# Antibody variants against a DUF4176 domain-containing protein

The target was a DUF4176 domain-containing protein from Eubacteriales: MRIMNQKVEHKRYGIGTIFVLKGKKVYVAFGKLYGDMAFPYPKVFEGDMKLVNQELQEELMEELA

The starting antibody Fv, numbered sequentially along each chain, was: VH: QVQLVQSGAEVKKPGSSVKVSCKASGYSFILYSIEWVRQAPGQGLEWMGIIYPAEGDIDYNQRFKGRVTITADESTSTAYMELSSLRSEDTAVYYCARFEYDDDELDNLWGQGTLVTVSS VL: DIVMTQTPLSLSVTPGQPASISCRSSQSVADDKGPNLLHWYLQKPGQSPQLLIYEASNRASGVPDRFSGSGSGTDFTLKISRVEAEDVGVYYCMQRRQYPPTFGQGTKLEIK

All structures and binding changes were predicted computationally, with nothing measured in the lab.

## Round 1: heavy Y101F

The heavy Y101F variant was predicted to perform far worse than the starting design, the first reference. In CDR-H3, the tyrosine had rested against target M37 and made a backbone-to-backbone hydrogen bond with target A38. Phenylalanine lacks only the hydroxyl, suggesting that this group mattered, but the variant could not be placed reliably enough to show why.

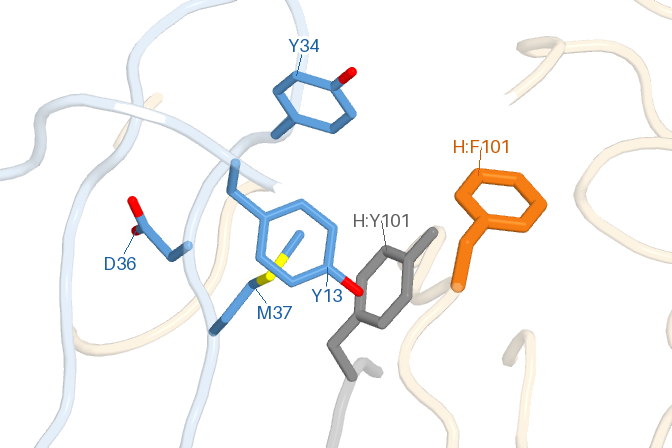
Heavy Y101F laid onto the reference pose near target Y13, Y34, D36 and M37, with the old side chain gray, the new one orange and target residues blue. The close-ups each come from a single predicted structure, whose polar contacts are dashed; a bond that most other predictions lack is treated as absent in the text.

## Round 2: heavy S28D

With heavy S28D, the binder was expected to grip the target more tightly than the reference did. The CDR-H1 serine had only grazed target K22, whereas the negatively charged aspartate formed a salt bridge with it, the likely source of the gain. This variant became the reference.

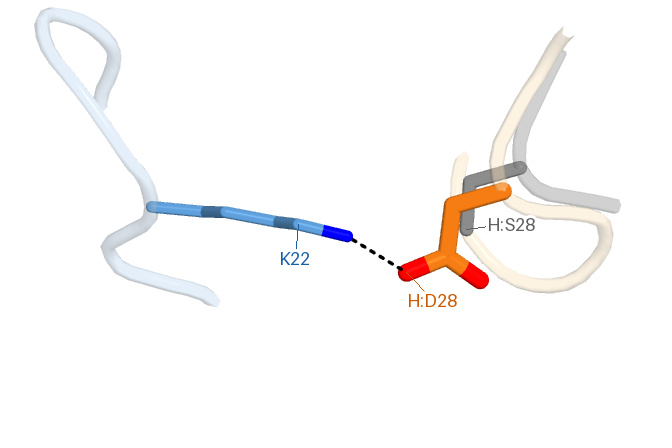
Heavy S28D beside target K22.

## Round 3: light Y99W

The light Y99W mutation was predicted to be neutral for binding and was not kept. In CDR-L3, tyrosine had leaned on target K32 and hydrogen-bonded to its backbone. Tryptophan retained only the packing, suggesting that a large aromatic ring could manage without that bond.

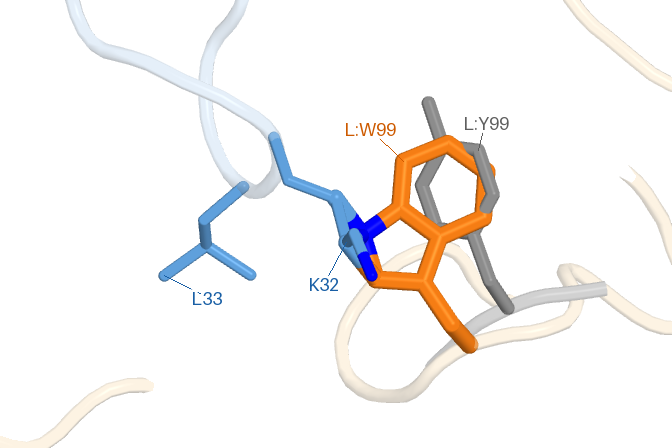
Light Y99W with target K32 and L33.

## Round 4: heavy Y101V

Heavy Y101V would probably compromise binding, according to the prediction, so the reference stayed. No dependable structure emerged to show what became of the contacts with target M37 and A38. Both replacements pointed to a preference for tyrosine, though the contacts did not explain why valine cost less than phenylalanine.

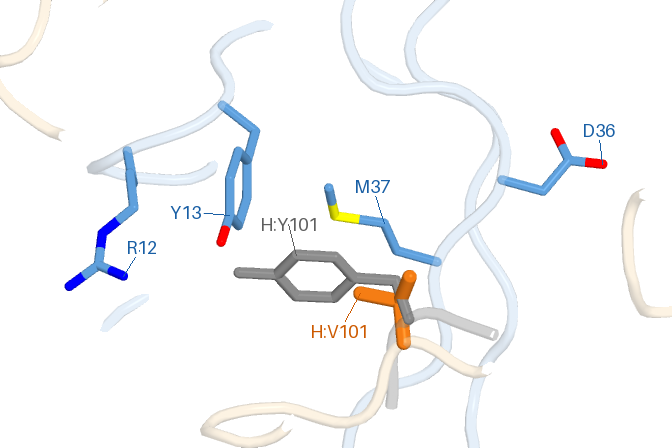
Heavy Y101V near target R12, Y13, D36 and M37.

## Round 5: heavy I30L/light D31I

The heavy I30L/light D31I variant performed far worse than the reference in the modelling and was dropped. Heavy I30 in CDR-H1 had just brushed target F19, while light D31 in CDR-L1 had lain against target L33 and Y34, hydrogen-bonding to the latter. Isoleucine's side chain cannot make that bond, a plausible cost, but the binding arrangement was uncertain and neither mutation was tested alone.

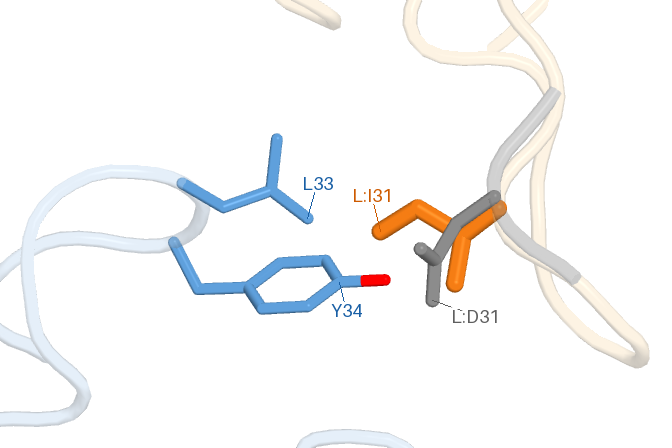
Light D31I laid onto the reference pose beside target L33 and Y34.

## Round 6: heavy L31F/light G34I

Once heavy L31F/light G34I was made, the predicted grip was far looser than the reference's, and the pair was discarded. Heavy L31 in CDR-H1 had nestled against target V20 and Y27, while light G34 in CDR-L1 had made no lasting contact. Phenylalanine may have been too bulky, or losing glycine may have strained its loop. The modelled complex was too uncertain to tell.

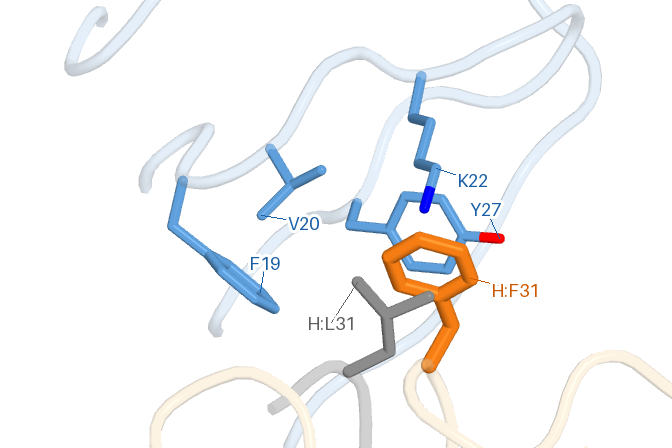
Heavy L31F among target F19, V20, K22 and Y27.

## Round 7: heavy Y32K/light P35L

The heavy Y32K/light P35L pair had little effect on computed binding and was not adopted. In CDR-H1, lysine gave up the tyrosine's faint contacts with target Y27 and A38. In CDR-L1, leucine kept proline's contact with target R12 but not target Y34, and light K33 also settled against R12. These gains and losses may have cancelled.

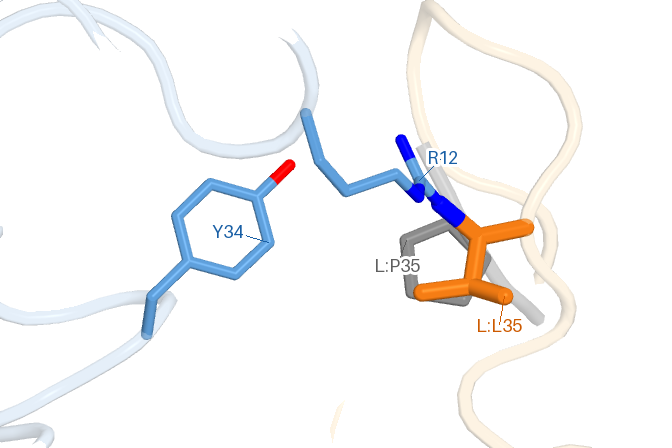
Light P35L with target R12 and Y34.

## Round 8: light P35Y

Light P35Y was expected to improve binding greatly, and it was carried into the reference. Like leucine, tyrosine touched target R12 and lost proline's contact with target Y34, while light K33 again met R12. This time, light D31 also gained a salt bridge with R12, heavy Y32 settled against target Y27, and heavy D104 no longer sat near the like-charged target D48. Light L37 lost its contact with target Y34. The benefit probably came from this wider adjustment of the interface.

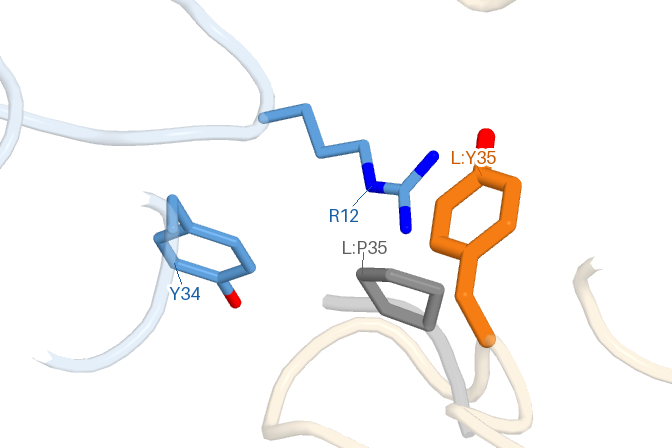
Light P35Y with target R12 and Y34.

## Round 9: heavy L31W

Against the target, heavy L31W was predicted to fare far worse than the reference and was set aside. Tryptophan kept leucine's contacts with target V20 and Y27 and added F19, while heavy Y32 gained a hydrogen bond to target Y27. However, heavy E55 lost its packing against target A29, as did heavy D102 against target K25 and A38. The large ring seemingly disturbed the fit elsewhere.

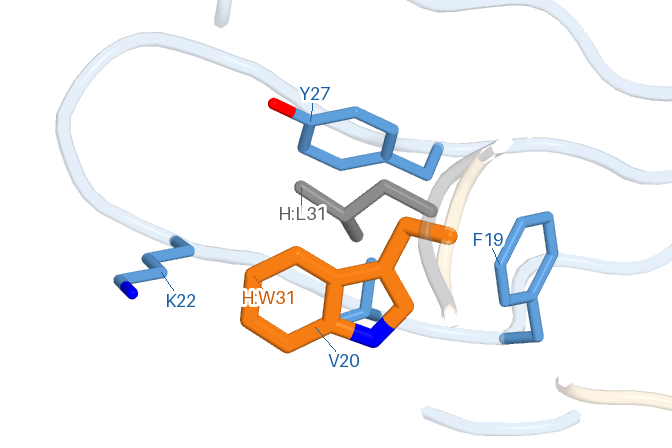
Heavy L31W among target F19, V20, K22 and Y27.

## Round 10: light Y35L/E55A

With light Y35L/E55A, the binder was modelled as holding the target more loosely, so the reference stood. Leucine still touched target R12, but alanine in CDR-L2 removed the glutamate's salt bridge to that arginine, and heavy Y32 lost its packing against target Y27. Either the missing charge or the missing tyrosine could have been responsible.

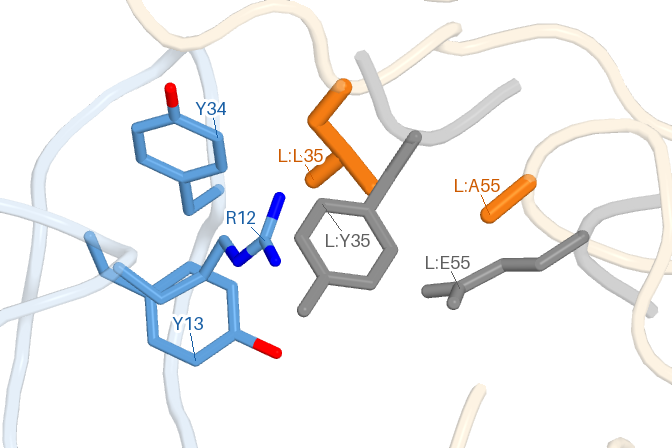
Light Y35L/E55A near target R12, Y13 and Y34.

## Round 11: heavy L31Y/light Y99Q

The heavy L31Y/light Y99Q pair hurt predicted binding and was not retained. Heavy Y31 kept leucine's contact with target V20 but lost Y27, and light Q99 gave up both the packing and the hydrogen bond at target K32. The effects could not be separated, though all three variants with an aromatic residue at heavy position 31 had fallen behind.

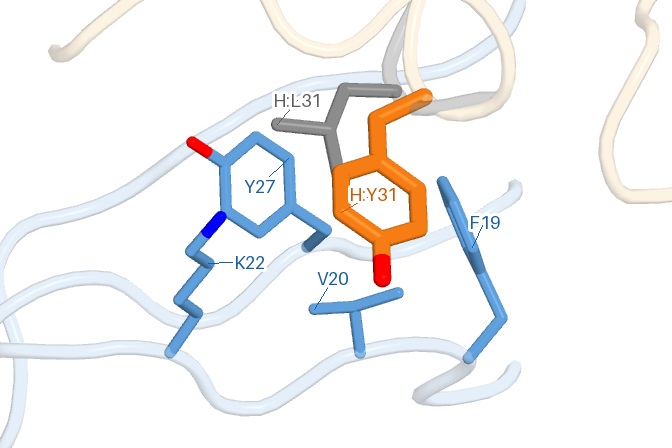
Heavy L31Y among target F19, V20, K22 and Y27.

## Round 12: light R97M

Light R97M was expected to leave binding essentially untouched, and the reference remained. The CDR-L3 arginine had only skimmed target L33, while methionine packed against it. Pairing two nonpolar side chains made chemical sense but apparently added little here.

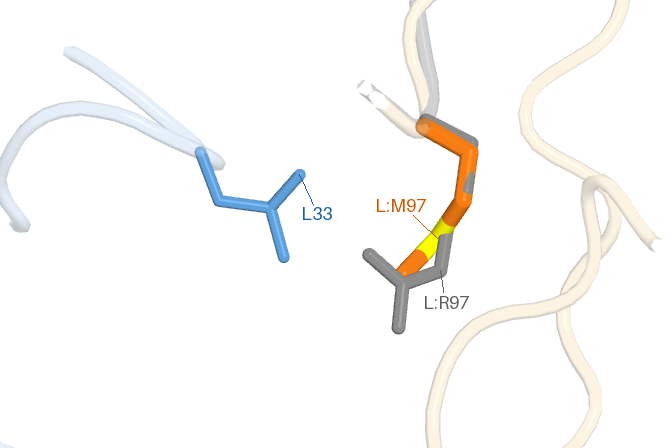
Light R97M beside target L33.

## Round 13: heavy D102T

The heavy D102T variant performed worse than the reference in the prediction and was dropped. Threonine preserved this CDR-H3 position's packing against target K25 and A38 but, being uncharged, lost the salt bridge to K25. That suggested the aspartate's charge mattered beyond its shape.

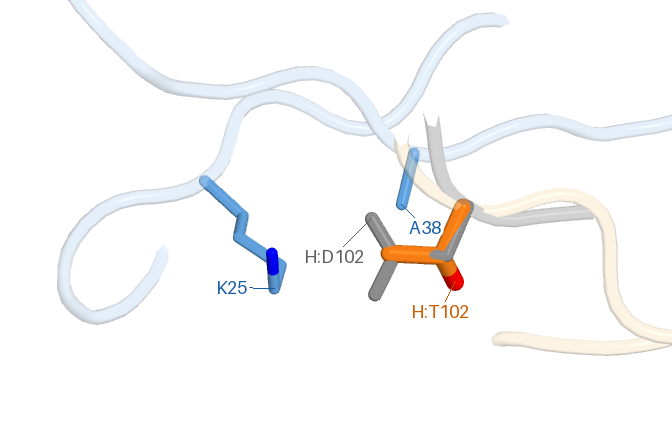
Heavy D102T with target K25 and A38.

## Round 14: heavy A54L

After heavy A54L, the computed grip was looser than the reference's, so alanine stayed. Both residues touched target F19 from CDR-H2, but with leucine, heavy E55 no longer packed against target A29, nor heavy D102 against target K25 and A38. The same losses had accompanied heavy L31W, hinting that extra bulk near target F19 shifted the binder.

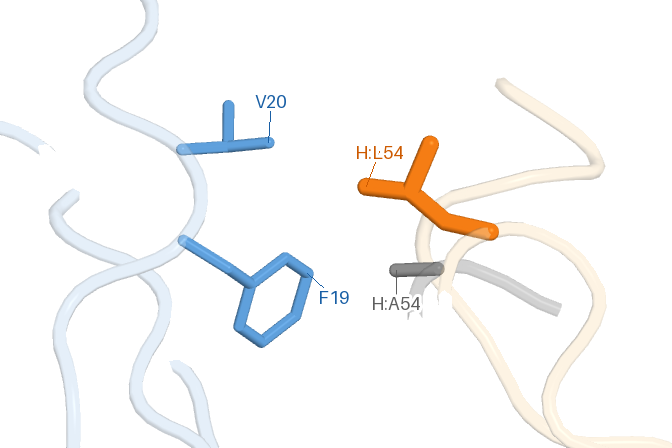
Heavy A54L beside target F19 and V20.

## Round 15: light R96M

The light R96M mutation was neutral for predicted binding and was not carried forward. Arginine and methionine alike made only glancing contact with target L33 from CDR-L3. Light L37 lost its packing against that leucine at no evident cost.

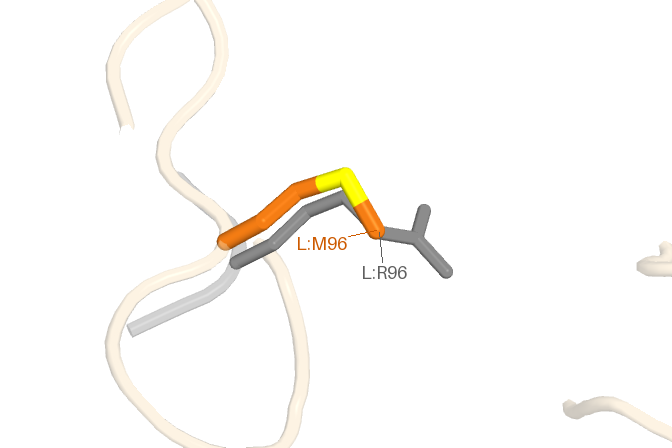
Light R96M, with no target residue near enough to draw.

## Round 16: heavy F99R/E100L

Heavy F99R/E100L was predicted to improve binding, and the variant became the reference. Neither original CDR-H3 residue had made steady contact with the target. Arginine now hydrogen-bonded to the backbone of target Y34, and leucine lay against target Y27, D36 and M37. Heavy Y101 added a backbone-to-backbone hydrogen bond with target D36, while packing was lost between heavy Y32 and target Y27 and between heavy D102 and target A38.

Removing a negative charge near target D36 and extending the backbone pairing along its strand may both have helped, but neither mutation could be credited alone.

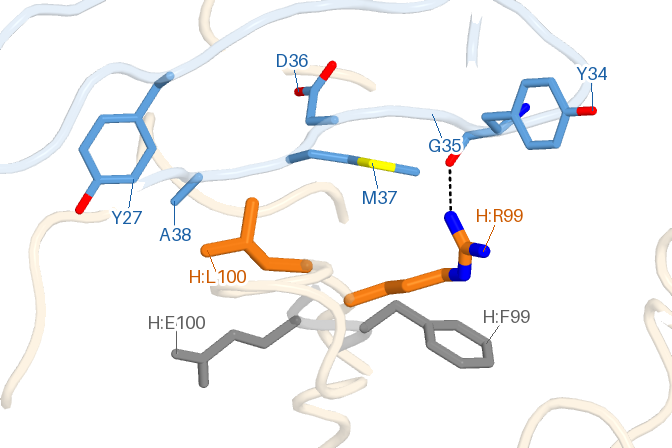
Heavy F99R/E100L with target Y27, Y34, G35, D36, M37 and A38.

## What this target wanted from a binder

The best design overall combined heavy S28D/F99R/E100L with light P35Y. It had a confidently modelled interface and was predicted to bind far better than the start.

Its sequence was: VH: QVQLVQSGAEVKKPGSSVKVSCKASGYDFILYSIEWVRQAPGQGLEWMGIIYPAEGDIDYNQRFKGRVTITADESTSTAYMELSSLRSEDTAVYYCARRLYDDDELDNLWGQGTLVTVSS VL: DIVMTQTPLSLSVTPGQPASISCRSSQSVADDKGYNLLHWYLQKPGQSPQLLIYEASNRASGVPDRFSGSGSGTDFTLKISRVEAEDVGVYYCMQRRQYPPTFGQGTKLEIK

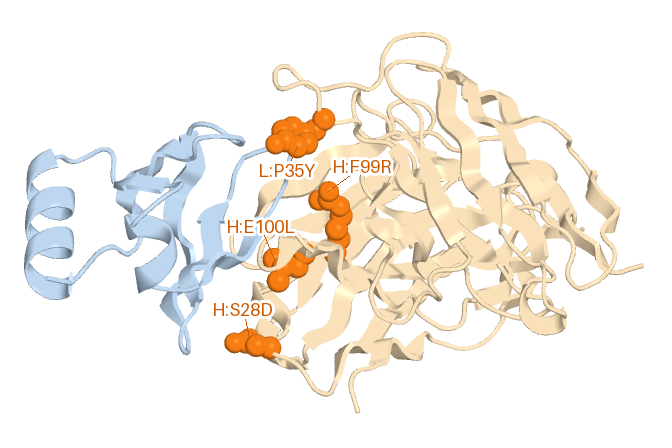
The final complex, with the target pale blue, the binder pale orange and side chains that differ from the start as orange spheres.

The predictions favored a CDR-H3 that paired with the target strand containing D36 and A38, through the backbones of heavy Y101 and D103. Tyrosine was preferred at heavy 101, and arginine and leucine worked well together at heavy 99 and 100.

They also favored acidic side chains facing the target's basic ones: heavy D28 at target K22, heavy D102 at target K25 and, on less direct evidence, light D31 and E55 at target R12. Tyrosine suited light 35, also against R12, while light 99 accepted tyrosine or tryptophan against target K32.

The main things to avoid were replacing heavy Y101, removing those acidic partners and adding bulk near target F19 and V20, where leucine at heavy 31 and alanine at heavy 54 fared best. Methionine at light 96 or 97 brought no predicted benefit.